Nanobody design against an SMP domain-containing protein

The target was an SMP domain-containing protein from Pentapetalae, and the sequence used may be just one domain of it. The site was a set of helical surfaces, rich in alanine and other nonpolar residues, bordered by loops and a few basic side chains.

Target sequence: MSQEQPQRPQANQFPEATENHASDPGLVLDKNAITIGEALETSALTRAGDKPLDQSDAAAIQAAEMRATGKNQTEPGGLGAMAQSAATRNTRTMPLQKTTLADVVSGAREKLGADKAVTREDAERVIGAELRNKDDMKTTPGGVAGSMAAAATLNQKTKSG

Starting nanobody: QVQLVESGGGLVQSGDSLRLSCTASGRTFGIVGMGWYRQAPGKRRELVADIIGDFLTNYADSVKGRFTISRDNTKDTVYLQMNSLKPEDTAVYYCNANNFLTGVDYWGKGTQVTVSS

Residues are numbered sequentially along each chain, without an antibody numbering scheme. All structures and binding effects here were computed, not measured in a laboratory. Each step mutated the incumbent, the best design up to that point, and was compared with it.

The first step combined R27→S in CDR1 with G103→F in CDR3, and in silico the variant's affinity improved over the starting design. Position 27 had no lasting contact in either form. G103 had only grazed target Q10 and A11, whereas F103, in a shifted pose, rested on target T42 and L45. The added nonpolar contact was the likelier cause, though neither mutation was tested alone. Both were carried forward.

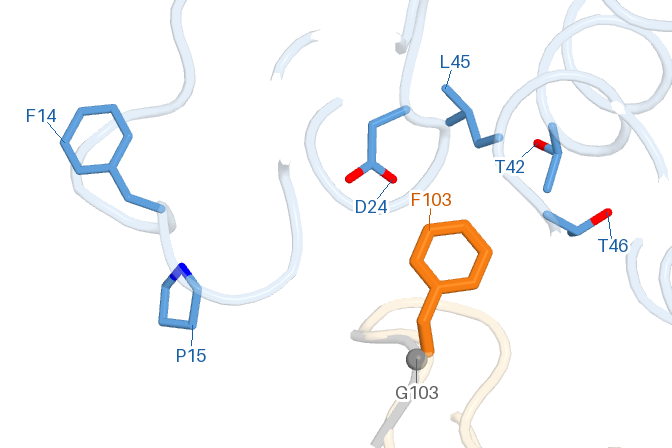
G103→F near target T42, L45 and T46, with the old side chain gray, the new one orange and target residues blue. Only one of the repeated predictions is pictured each time, with dashes for its possible hydrogen bonds; the description keeps to bonds found in a majority of the models.

The binder carrying F100→S in CDR3 was predicted to underperform the incumbent. F100 had nestled among target I34, T42, S147, A150 and A151, but serine only brushed target F14. The pose moved, and the binder's L101 and F103 lost their packing too, suggesting that the ring had supported the whole loop.

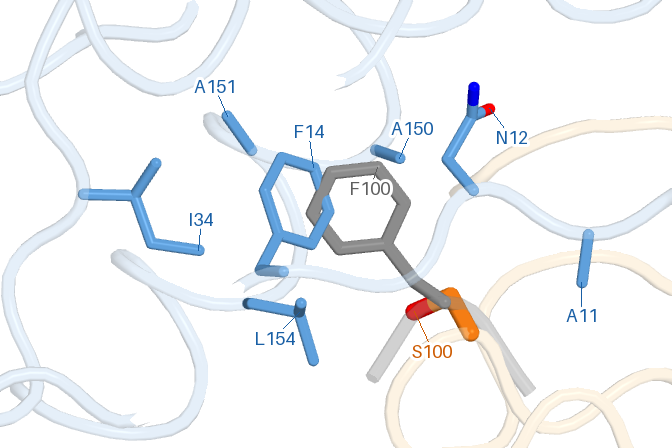
F100→S with target F14, I34, A150 and A151.

For F55→A in CDR2, predicted affinity was far down. F55 had lain across target R120, A123, E124, I127 and A149, and with alanine the complex could not be modelled reliably. A methyl group probably could not cover a patch that broad.

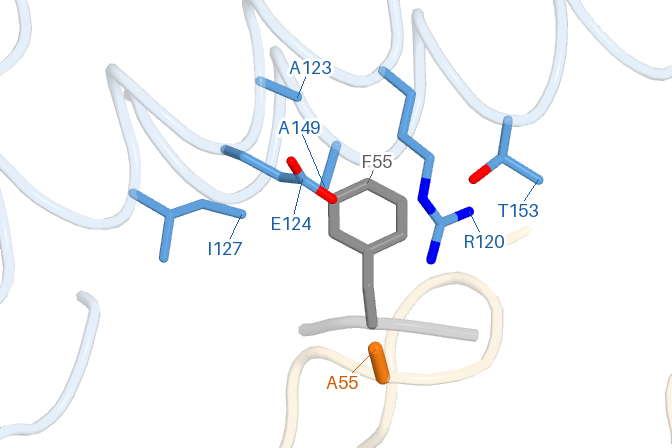
F55→A with target R120, A123, E124, I127 and A149.

Together, F29→D in CDR1 and I52→L in CDR2 pushed predicted binding sharply downward. D29 kept the backbone hydrogen bond to target K157 but gave up the ring's contact with target L154. L52 still touched target G146 and A149 but no longer A150. In the shifted pose, binder N58 lost its hydrogen bond to target T139, and binder R71 approached the like-charged target K157. Either mutation could have been responsible.

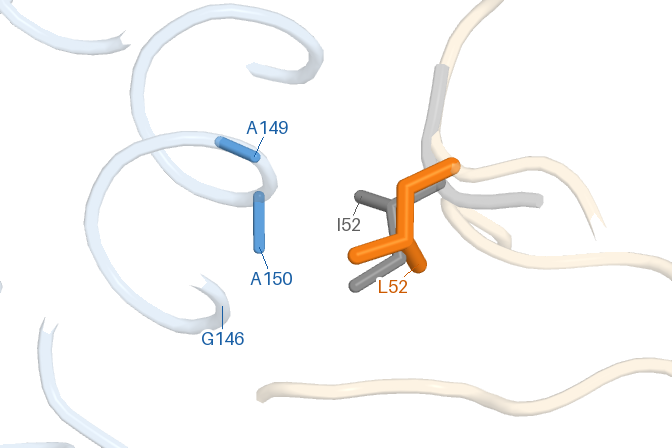
I52→L with target G146, A149 and A150.

After F29→S and the CDR3 mutation L101→T, modelled affinity was much lower. Both original residues had leaned on target L154. S29 barely reached L154 and K157, and T101 held no stable contact. Small polar groups presumably left that leucine poorly covered, although the two effects could not be separated.

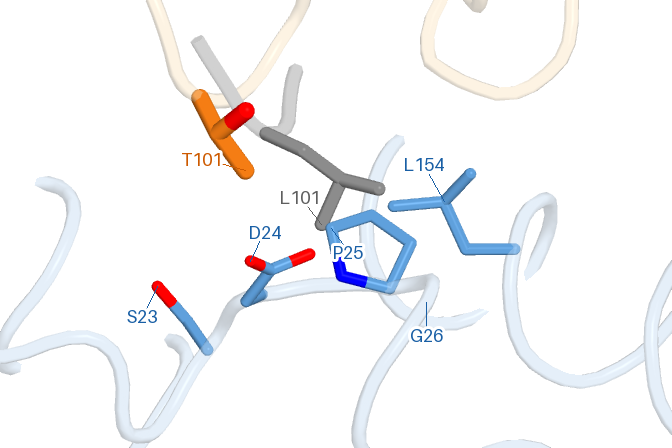
L101→T with target P25, G26 and L154.

Predicted binding with V32→I in CDR1 and F55→M worsened. I32 met the same target residues as valine, A150, T153 and L154, while M55 kept the ring's partners except target E124. The pose shifted, and new packing against target L29 and K31 did not compensate. A flexible chain may have fitted less well than the flat ring, or the larger residue at 32 may have crowded the helix.

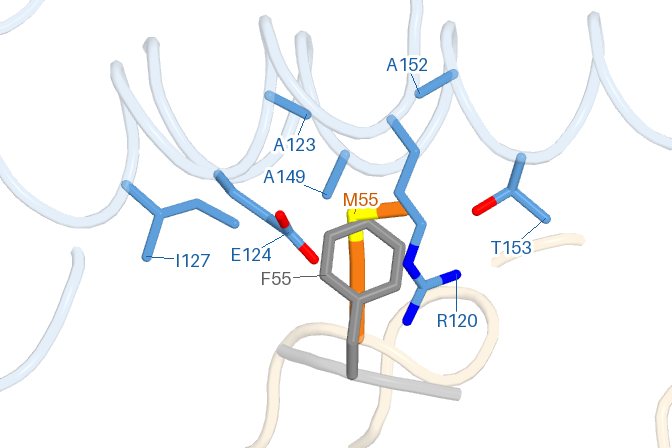
F55→M with target R120, A123, E124, I127 and A149.

In silico, the affinity of the CDR1 variant I31→E was on par with the incumbent's. The backbone of I31 had hydrogen-bonded to target K157, and E31 formed no persistent contact. That bond appeared dispensable and the added charge found no partner. The incumbent kept I31.

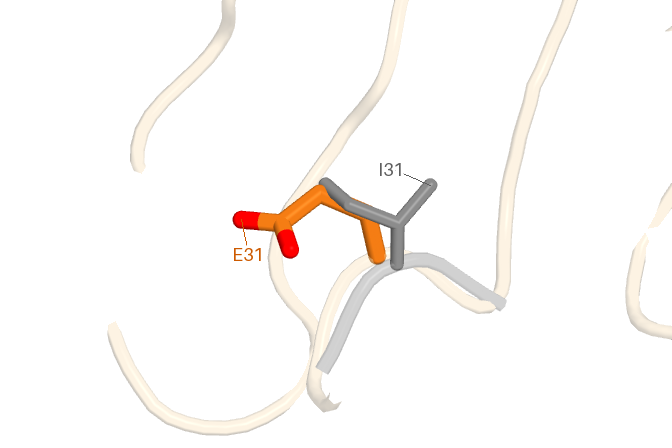
I31→E, with no target residue close enough to be drawn.

The design with L56→I in CDR2 fell short of the incumbent in predicted binding. Isoleucine retained target I127 and A149 and added T139, and binder F55 reached target A152. However, the binder's F29 came off target L154, its I52 left G146, and its N58 lost the hydrogen bond to T139. Branching closer to the backbone may have unsettled these neighbors.

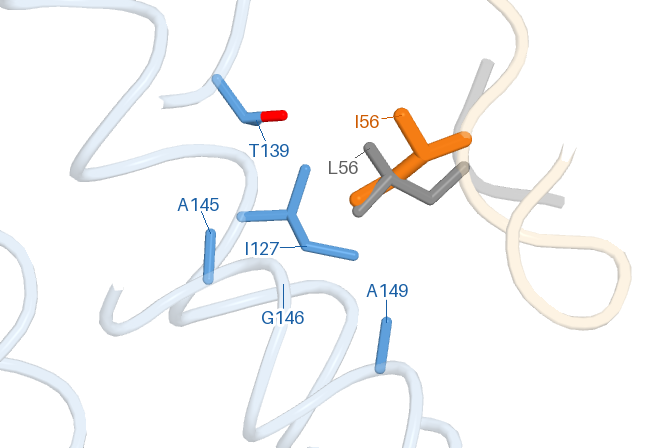
L56→I with target I127, T139 and A149.

For F100→W, computed affinity was up. As the pose adjusted, tryptophan kept target T42, S147, A150 and A151, let go of I34, and reached P15 and L154. The larger ring system seemed to fill the space between these helices and the neighboring loop more completely. W100 joined the incumbent.

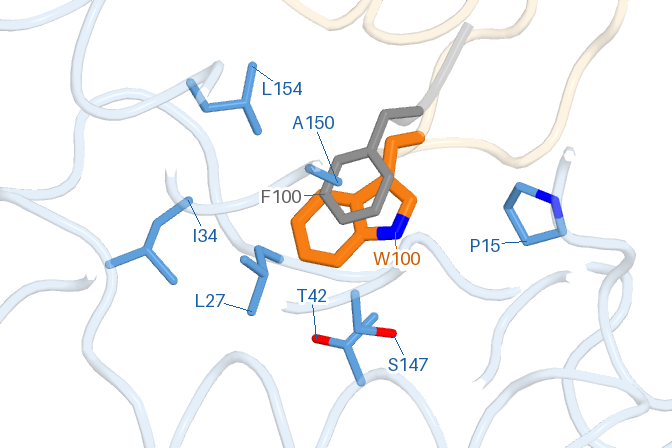
F100→W with target P15, T42, S147, A150 and L154.

W100→M moved predicted binding downward. Of tryptophan's partners, methionine retained only target A150. The pose changed and binder L101 slipped off target L154, though binder F103 picked up target Q13. Taken with the serine result, this suggested that the position needed aromatic bulk beyond simple hydrophobicity.

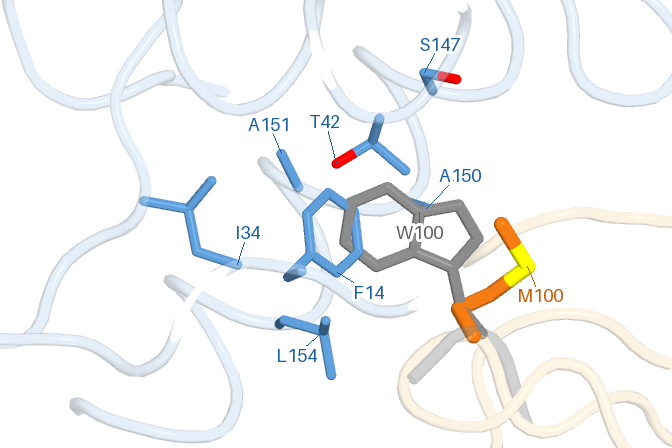
W100→M with target T42, S147, A150, A151 and L154.

After D105→E in CDR3, the expected affinity was about the same. Aspartate had skimmed target R8 and F14, and glutamate skimmed N12 and F14. Lengthening an acid at the fringe of the interface apparently mattered little, and D105 stayed.

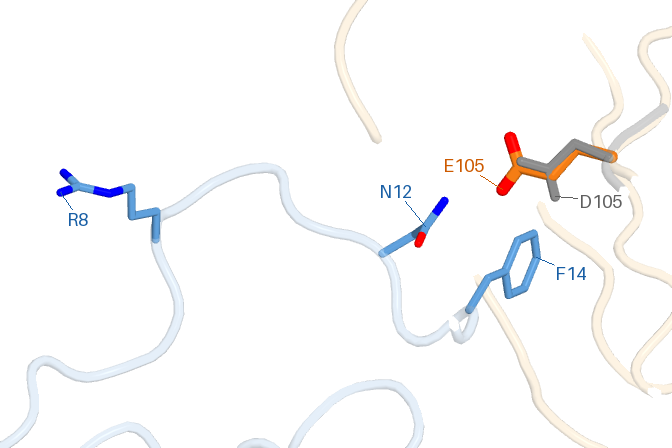
D105→E with target R8, N12 and F14.

Modelled binding with F55→Y and L56→H worsened greatly. Y55 hydrogen-bonded to the backbone of target A149, but of its former packing only target R120 remained. H56 kept target I127 and A149 and both touched and hydrogen-bonded to T139, while the backbone bond that L56 had by then made to target Q13 disappeared in the altered pose. The new polar bonds seemed a poor trade for nonpolar coverage, though neither mutation could be blamed alone.

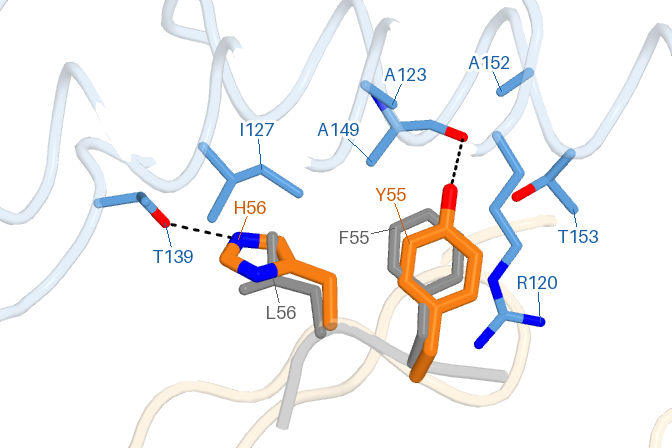
F55→Y and L56→H with target R120, I127, T139 and A149.

In silico, the L101→R variant's affinity declined relative to the incumbent. Leucine had packed against target L154, whereas arginine only grazed target I34. The pose shifted, binder F55 lost target E124, and binder K64 drew near the like-charged target K138. A long, charged side chain was probably ill-suited to this greasy spot.

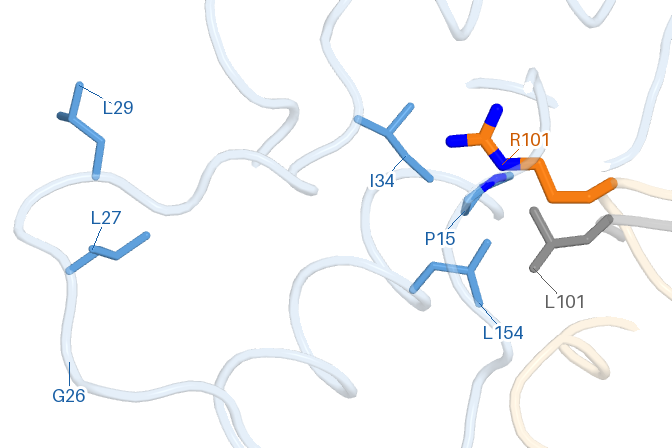
L101→R with target L29, I34 and L154.

The binder carrying L56→F and N58→T, both in CDR2, was predicted to bind less well than the incumbent. F56 extended its packing from target I127 and A149 to T139, A145 and G146, and T58 hydrogen-bonded to T139. Both positions lost their hold on target Q13 as the pose moved. That loss may have outweighed the gains, but the contacts did not settle the matter.

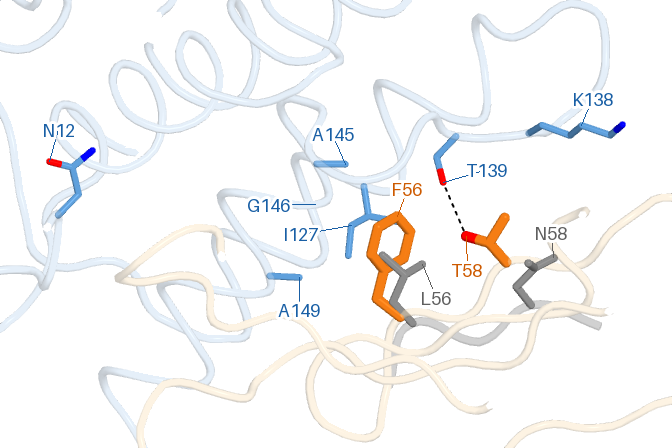
L56→F and N58→T with target I127, T139, A145, G146 and A149.

For F29→L with V32→A, predicted affinity was up. Binder L29 only lightly touched target K31, L154, K157 and T158, without the earlier backbone bond to K157, and A32 kept valine's contacts with target A150 and L154. Elsewhere, binder G53 gained a backbone hydrogen bond to target T153, L56 packed on target Q13, and W100 reached target A39. Smaller CDR1 side chains may have let the other loops settle closer, though neither mutation was isolated. Both were kept.

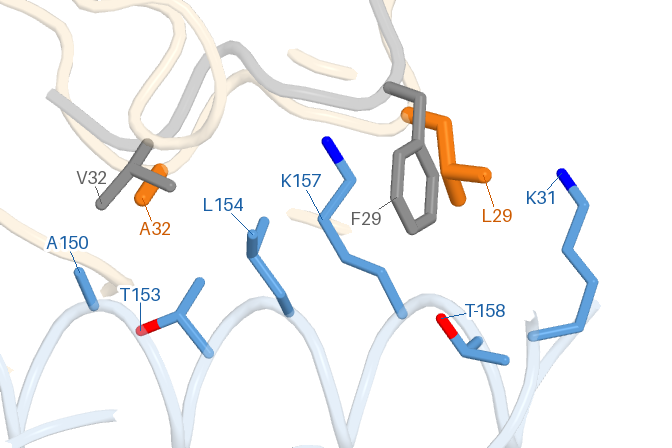
F29→L and V32→A with target K31, A150, L154 and K157.

That design was the best overall. It carried R27→S, F29→L, V32→A, F100→W and G103→F, had a confidently modelled interface, and was predicted to bind far better than the start.

Final nanobody: QVQLVESGGGLVQSGDSLRLSCTASGSTLGIAGMGWYRQAPGKRRELVADIIGDFLTNYADSVKGRFTISRDNTKDTVYLQMNSLKPEDTAVYYCNANNWLTFVDYWGKGTQVTVSS

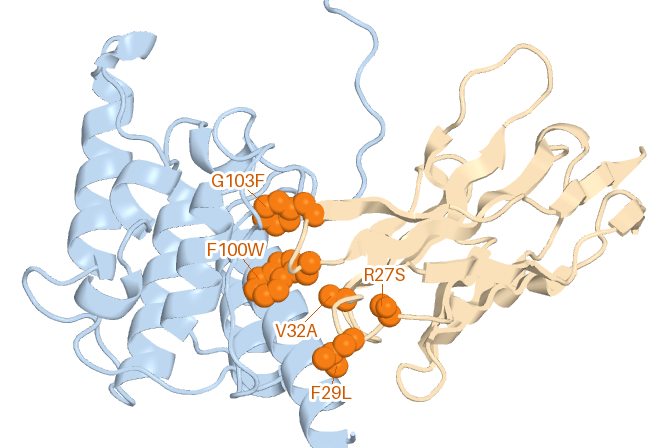
The final complex, with the target pale blue, the binder pale orange and side chains that differ from the start as orange spheres.

The predictions favored nonpolar side chains shaped to the target's helices. The clearest preferences were binder F55 across target R120, A123, I127 and A149, and a large aromatic at binder 100, best as tryptophan, between target T42 and the A150 to L154 surface. They also favored leucine at binder 56, beside target I127, and at binder 101, against target L154. F103 over target T42 and L45, and the compact L29 and A32 in CDR1, were supported only as parts of paired mutations. Binder positions 31 and 105 tolerated glutamate without benefit.

The predictions argued against shrinking the rings at binder 55 or 100, putting a charge at 101, or swapping leucine 56 for isoleucine. Pairs that placed polar residues at 29, 55 or 56 also fared badly, and extra contacts did not reliably help when existing ones were lost.